Q: A tryptophan sits in a loop just ahead of a pair of cysteines in our target, a thioredoxin domain-containing protein from Heterotrichida. Its sequence, possibly just one domain, is: MAFLGKILHSKAGNVSTSILSFKSPLLLYFSASWCPPCRSFTPILSEFYTKVNTPKKQCEIIFSTFDETKNDFDDYYEKMPWLTIPFEDKDIVINLAKKFEIESIPTLVLIDEKGNALSKSCRHEVTNKGVEALYSFKLLLSKN

The starting design is a 79-residue minibinder: EEDFWELLRLLRGKLMRNASSEEKQTIFRMLFRIIRNEEAFERLLKKIKALADSSDDDDDEEVNDKIFSILEDILEEIQ

Predicted structure:
């Protein structure tokens, strides 16, 4: 968990990264408010997240921002129901982008408990399959 | 890492104000490639700072062309 830092923010307050479960899919979402494709994808991802986590939580998403100011970050994160790396943890965000060899945003990455990327094309799965993408993520996680 | 955020502020604050969405995406894709190479990133930062200091006109197309030229040259060096 060191690669995610110690603390994540949620809409309900701070949470320790120690509470993350890898029995269910955990996804990293690289995004920024200044990116038009990101603004188009975020509501799609929000619908996916809400549907797959109702009535029972079945996956978690962690936002990793490339927004430059706290105000832009706060405004953008208001639209997201999931967890986020704190805005102040800018080094964590850059190290994640290097670790997973991020080439563009928006990018949605499925990770395992060792910090390996199981898939870096999860945005396409969510866009094309909607809630059925969850099955694809669970299958990848079970084979690991 | 502070250097990446400084570069991003320079690019988004002054240098790329009128760049198209496609141009912005291309530039950031190039940036993500360059940040993996510490030496190349340091060269990029120096060149972009120099461009920001020497940019005495608000001709955004000329500045965008210079940004692309800098990025392309550096990417070619690290192939």
């Amino acid at each position: 968990m060191a690669f995610l830092g110690k603390i994540l923010h949620s809409k309900a307050g701070n949470v320790s990264t120690s509470i993350l479960s890898f029995k269910s899919p955990l996804l990293l979402y690289f995004s920024a408010s200044w990116c038009p494709p990101c603004r188009s994808f975020t509501p799609i991802l929000s619908e996916f997240y809400t549907k797959v986590n109702t009535p029972k939580k079945q996956c978690e998403i962690i936002f990793s921002t490339f927004d430059e100011t706290k105000n832009d970050f706060d405004d953008y994160y208001e639209k997201m129901p999931w967890l986020t790396i704190p805005f102040e943890d800018k080094d964590i965000v850059i190290n994640l982008a290097k670790k997973f060899e991020i080439e563009s945003i928006p990018t949605l990455v499925l990770i395992d408990e060792k910090g390996n990327a199981l898939s870096k094309s999860c945005r396409h799965e969510v866009t094309n399959k909607g809630v059925e993408a969850l099955y694809s993520f669970k299958l990848l996680l079970s084979k690991n | 890492e502070e250097d990446f955020w400084e570069l991003l502020r320079l690019l988004r604050g002054k240098l790329m104000r009128n760049a198209s969405s496609e141009e912005k995406q291309t530039i950031f894709r190039m940036l993500f490639r360059i940040i993996r190479n510490e030496e190349a990133f340091e060269r990029l930062l120096k060149k972009i700072k120099a461009l920001a200091d020497s940019s005495d006109d608000d001709d955004d197309e000329e500045v965008n062309d210079k940004i692309f030229s800098i990025l392309e040259d550096i990417l070619e060096e690290i192939q």

How do the two meet?

A: The binder lays its first two helices across that tryptophan, the target's W34, and a neighbouring nonpolar patch of F66, I94 and I105. Charged target residues, including E68, K90, K98, E101 and E103, line the edges. All the structures and binding outcomes here come from computation, with nothing measured.

Q: What does L8I+F32L+I35W do to the binder?

A: It underperforms the start in silico. Originally, L8 in helix 1 rests on the target's E68, while in helix 2 F32 covers target F66 and the stretch from I102 to I105, and I35 meets K98. The variant has no reliable docking arrangement, so its contacts cannot tell us which swap is responsible.

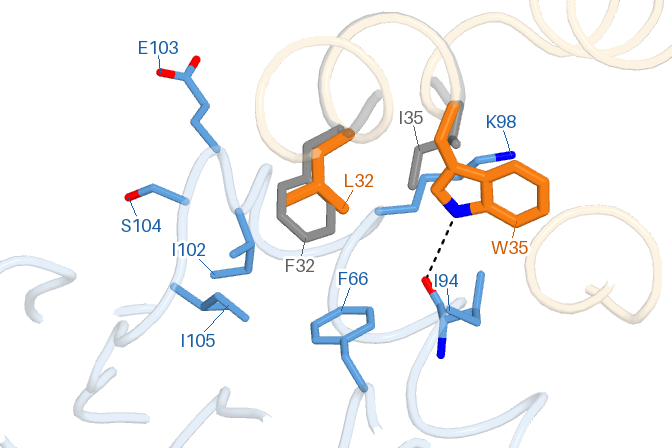
F32L and I35W near target F66, K98 and I105, with old side chains in gray, new ones in orange and target residues in blue. Each close-up shows one of several predicted models, with close polar atoms joined by dashes; some don't hold up in repeat predictions, and the text doesn't count them.

Q: And F28E alone?

A: It is predicted to bind worse, so the start remains the working design. The binder's F28, in helix 2, lies against target W34, and with glutamate there the complex cannot be placed with confidence. Presumably a charged carboxylate is a poor substitute for a ring against the tryptophan's flat face.

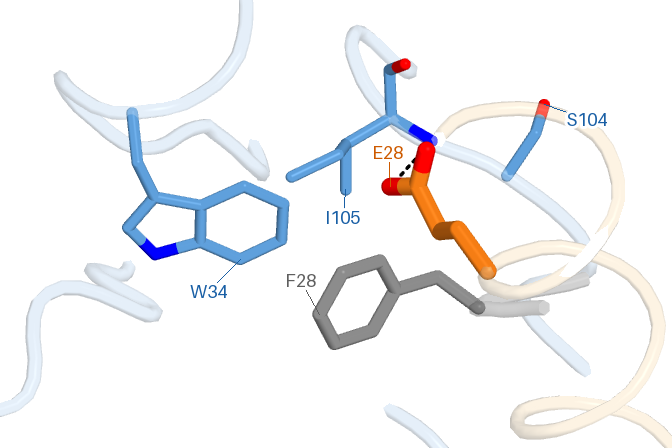
F28E beside target W34, S104 and I105.

Q: What about E38D?

A: The prediction is essentially unchanged, and the swap is not kept. The binder's E38, in helix 3, has no lasting contact with the target, and the shorter aspartate only grazes target K98.

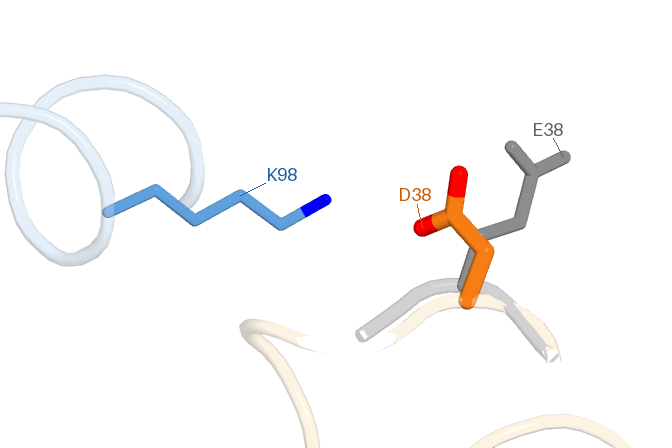
E38D near target K98.

Q: How does W5F+F32L+I35L fare?

A: It comes out far ahead in the prediction and becomes the working design. In helix 1, F5 keeps the tryptophan's contacts with target F66, K90 and I94 but gives up V93. L32 still covers F66 and I102 to S104, without I105, and L35 reaches I94 as well as K98. The binder's R36 trades a hydrogen bond to the backbone of target E101 for a salt bridge with its side chain. Smaller groups may let the helices seat better, though this variant cannot divide the credit.

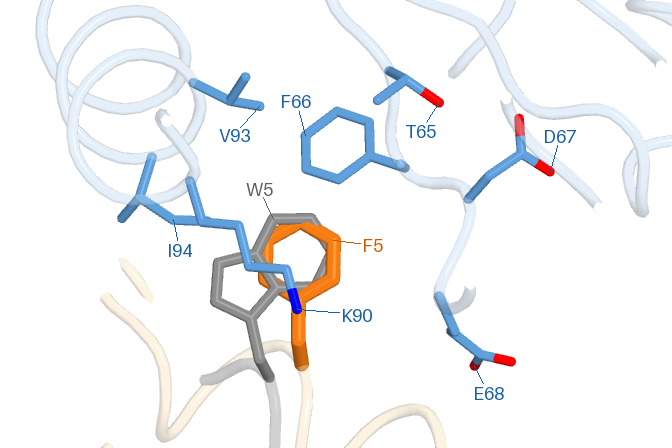
W5F among target F66, K90, V93 and I94.

Q: What happens with L8F+R9W+R29Q?

A: This is expected to be a much weaker binder than the working design. F8 leaves target E68 for I94. The binder's R9, also in helix 1, had lain against E68 with a backbone hydrogen bond, whereas W9 sits on F66 and K90. In helix 2, Q29 touches target S104 just as arginine did. Elsewhere, binder R12 loses its salt bridge to E68 and Q25 leaves target P37. Letting go of E68 is a plausible cost, but no single swap can be blamed.

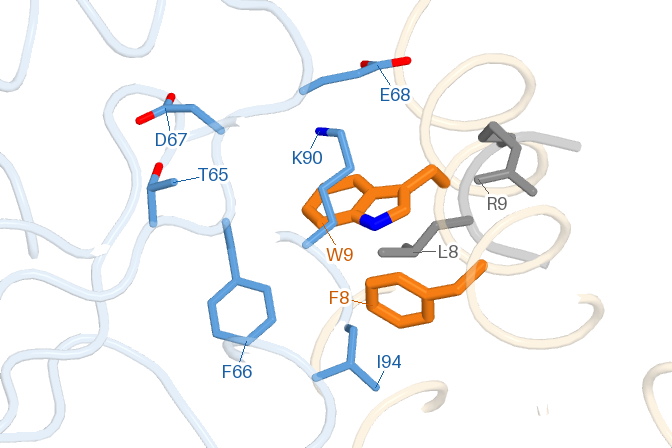
R9W and L8F near target F66, E68, K90 and I94, with the old binder overlaid on the new pose.

Q: Suppose L32F puts the original phenylalanine back?

A: Predicted binding is far worse, so leucine stays. The ring regains target I105, but the binder's F28 loses target F66 and R29 loses S104. This isolates one of the earlier three swaps and shows that L32 matters in this setting. The larger ring probably keeps its neighbours from settling onto the target.

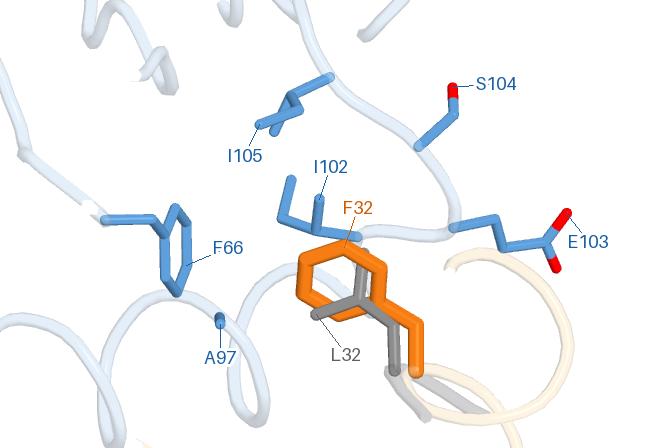
L32F against target F66 and I102 through I105.

Q: What comes of E1Q+L8Y+R36N?

A: The variant falls behind in the prediction. At the binder's N-terminus, Q1 only brushes the target, much as E1 did. Y8 adds target W34 to its E68 contact, while binder R12 stops resting against E68. In helix 2, N36 hydrogen-bonds to the backbone of target K98 but gives up arginine's salt bridges to E101 and E103. Losing that charge pairing may contribute.

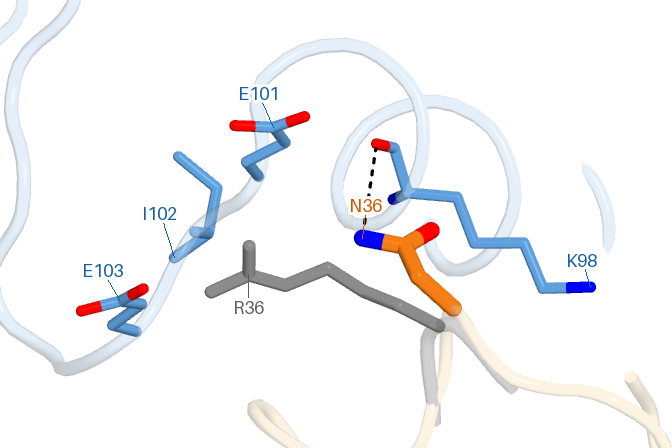
R36N near target K98, E101 and E103.

Q: And Q25M?

A: It outperforms the working design in silico and takes its place. Glutamine at this helix 2 position touched target P37, whereas methionine lies against W34 and C35. A flexible, nonpolar side chain likely suits the tryptophan and cysteine better than an amide suited its spot by the proline.

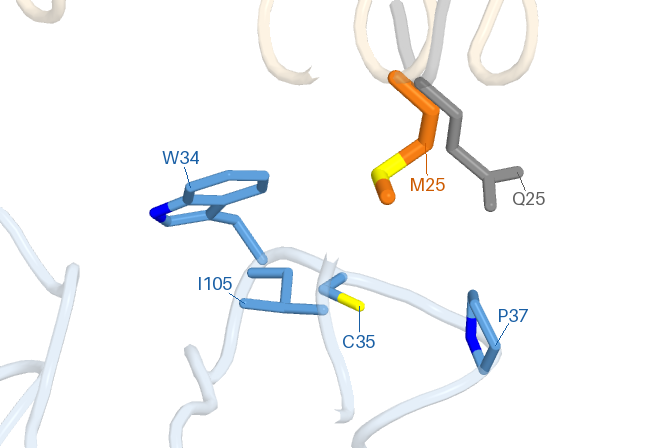
Q25M beside target W34, C35 and P37.

Q: How about S21A+F28Q+E38Q?

A: It is predicted to bind much more weakly. In the working design, binder F28 spans target W34, F66 and I105, but Q28 retains only W34. A21, in helix 2, loses serine's faint touch on target P36, Q38 skims K98, and binder R9 no longer rests against E68. Given the F28E result, the missing ring is the leading suspect.

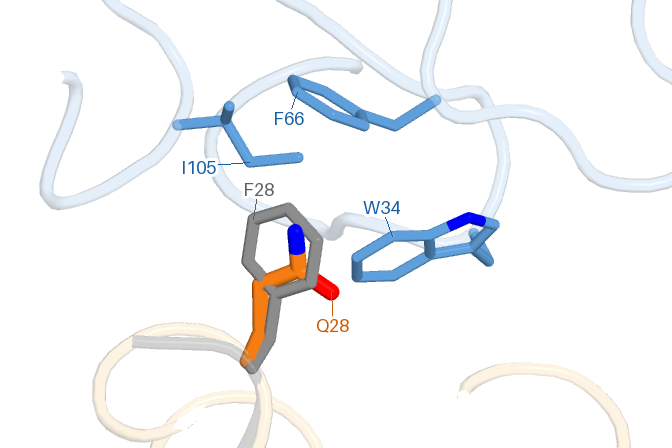
F28Q with target W34, F66 and I105.

Q: What does L8M+R12M+L35F give?

A: It underperforms by a wide margin in silico. M8 moves from target E68 to W34 and F66. In helix 1, M12 keeps W34 but loses arginine's contact and salt bridge with E68. F35 meets target I94 and K98 as leucine did. Binder S21 gains target P36, but R9 stops resting on E68 and L32 leaves F66. Nonpolar side chains cannot balance E68's charge, which may be part of the cost.

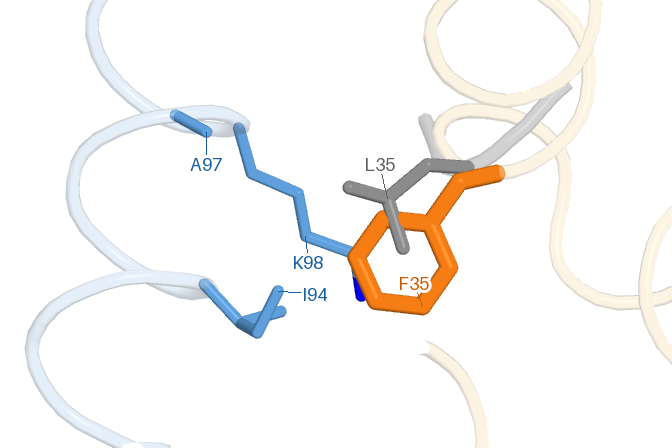
L35F near target I94, A97 and K98.

Q: Does D57G change anything?

A: The prediction hardly moves, and the swap is left out. This binder loop position makes no sustained contact with the target as either aspartate or glycine.

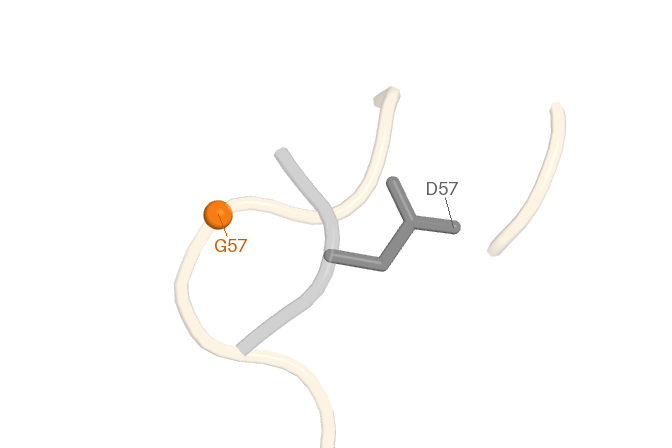
D57G, with no target residue close enough to draw.

Q: What about R9Y+G13N+L45A?

A: This is predicted to bind more tightly, and all three swaps enter the working design. Y9 stays against target E68 without the earlier backbone hydrogen bond, and removes a positive charge from beside target K90. In helix 1, N13 hydrogen-bonds to E68 where glycine offered nothing. Position 45, in helix 3, is off the interface either way. Less repulsion and a new polar contact could both help, but neither is tested alone.

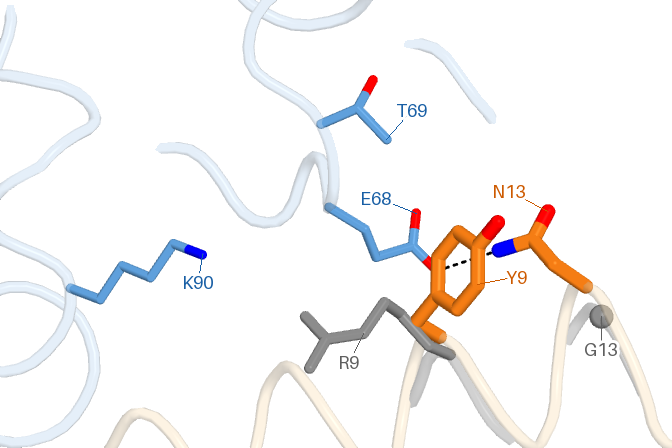
R9Y and G13N near target E68, T69 and K90.

Q: And L8V+Y9T+F28A?

A: It lands far behind in the prediction. The binder's L8 and Y9 had rested on target E68, and F28 on W34, F66 and I105. With all three shortened, no dependable pose emerges, perhaps because too little side chain remains to hold either helix against the target.

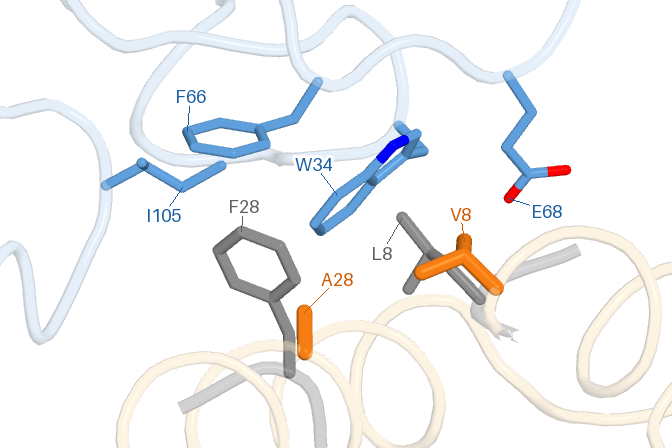
F28A and L8V near target W34, F66, E68 and I105.

Q: How does R29W do?

A: It is expected to be a far weaker binder. Arginine and tryptophan both lie against target S104, so the contacts do not explain the drop. The rigid ring might fit badly, or the positive charge might be missed near target E103.

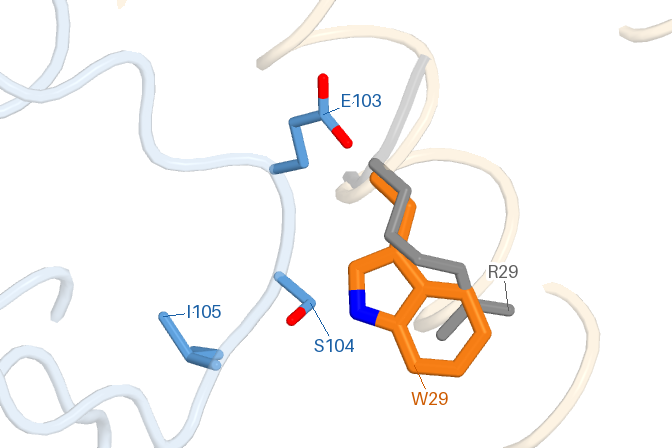
R29W beside target E103, S104 and I105.

Q: What is the outcome for M16L+S21D+E38D?

A: It finishes about level in silico and is not carried forward. Position 16, in helix 1, stays clear of the target. D21 settles against target P36, and D38 forms a salt bridge with K98. Meanwhile, binder N13 loses its hydrogen bond to E68, and R36 exchanges its E101 salt bridge for a backbone hydrogen bond. These gains and losses may cancel, or each may count for little.

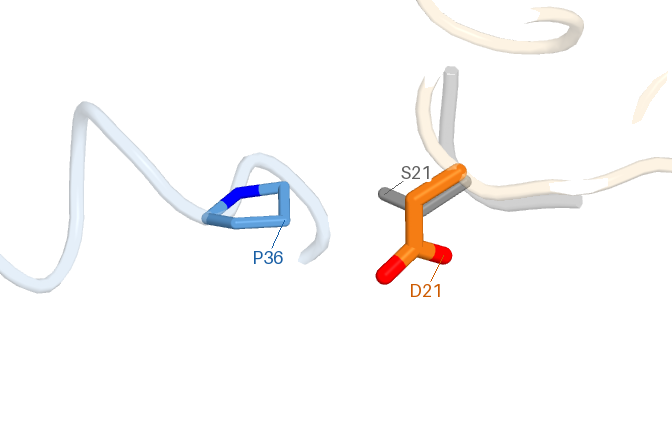
S21D next to target P36.

Q: What about L8I+N13K+R29W?

A: It is predicted to bind far worse. I8 keeps leucine's contact with target E68, K13 trades asparagine's hydrogen bond to E68 for a salt bridge with target D72, and W29 again touches S104. R29W alone already causes a large drop, so this says little about the other two swaps.

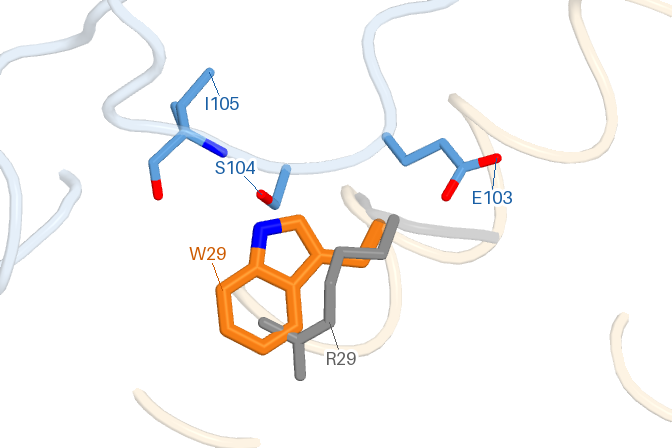
R29W near target E103, S104 and I105.

Q: And F4S+F5W+F28Y?

A: It underperforms heavily in silico, and no trustworthy complex is found. The binder's F4, in helix 1, had covered target F66 and I94, alongside F5, which also reached K90, while F28 spanned W34, F66 and I105. Removing one ring, enlarging another and adding a hydroxyl to the third could each disturb the cluster around F66.

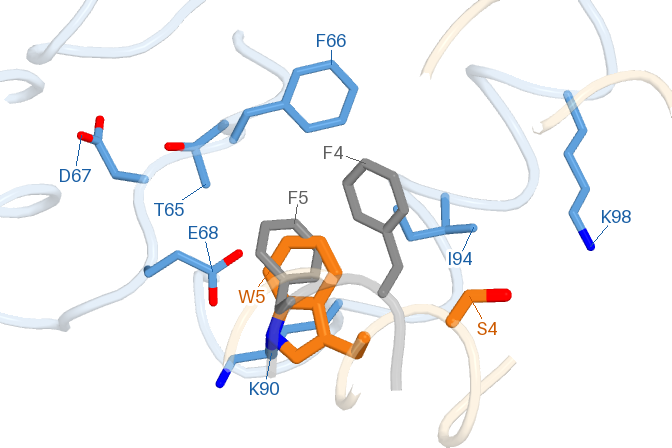
F5W and F4S near target F66, K90 and I94.

Q: What does D3N do?

A: It makes no real difference to the prediction and is not adopted. Although it is in helix 1, the binder's position 3 does not engage the target with either an acid or an amide.

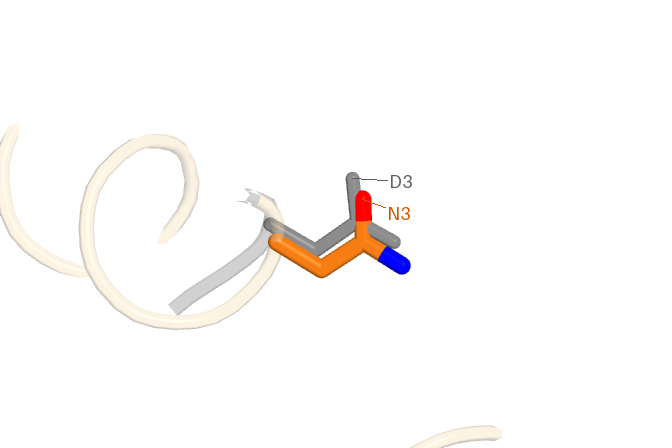
D3N, with no target residue near enough to show.

Q: How does R29P+L32F+R36K compare?

A: It comes out far behind in the prediction. P29 loses target S104 and only grazes E103, and proline also tends to disrupt helices. F32 touches the same target residues as leucine. K36 stays against target E101 but forms its salt bridge with E103 instead. L32F was already costly alone, so the other swaps cannot be judged separately.

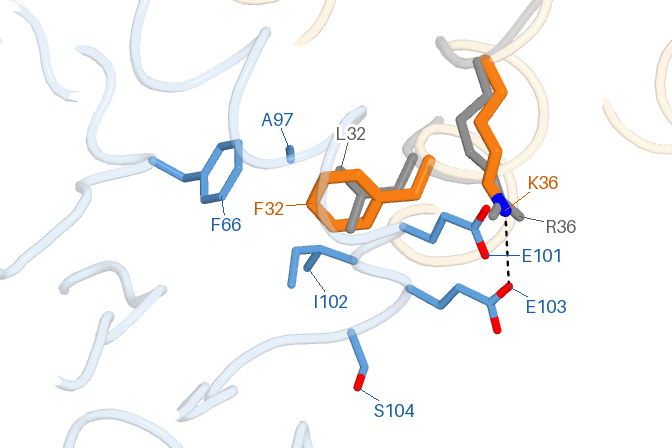
L32F and R36K near target F66, E101, E103 and S104.

Q: Which design is best overall?

A: The one carrying W5F+R9Y+G13N+Q25M+F32L+I35L+L45A. It is predicted to bind far better than the start, with a confidently modelled interface. Its sequence is: EEDFFELLYLLRNKLMRNASSEEKMTIFRMLLRILRNEEAFERLAKKIKALADSSDDDDDEEVNDKIFSILEDILEEIQ

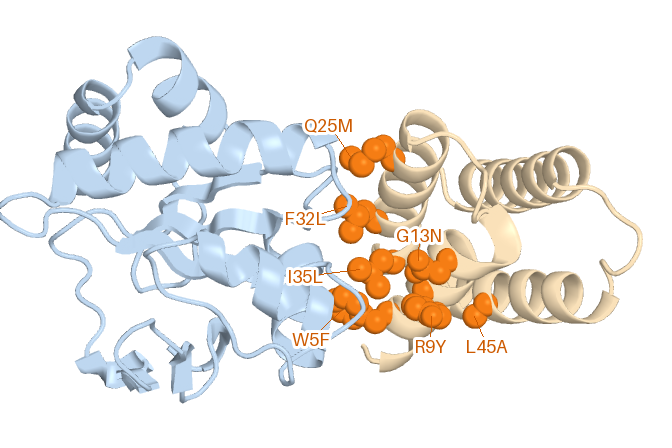
The final complex, with the target in pale blue, the binder in pale orange and side chains that differ from the start as orange spheres.

Q: So what does this target want from a binder?

A: The predictions favor a closely fitted nonpolar core. On binder helix 2, that means phenylalanine at 28 across target W34, F66 and I105, methionine at 25 against W34 and C35, and leucine at 32 over F66 and I102 to S104. Each has support from a single swap. F4, F5 and L35 complete the core around target I94, though they are only tested in combinations.

At the edges, the predictions favor keeping target E68 surrounded by binder L8, Y9, a salt-bridging R12 and a hydrogen-bonding N13, with R36 paired to target E101. That evidence also comes from combined swaps. Arginine is favored over tryptophan at 29, beside target S104.

The things to avoid are losing the phenylalanine at 28, putting that larger ring at 32 or tryptophan at 29, and probably pulling helix 1 away from E68. Swaps at binder positions 3, 38 and 57, outside the main interface, leave predicted binding about where it was.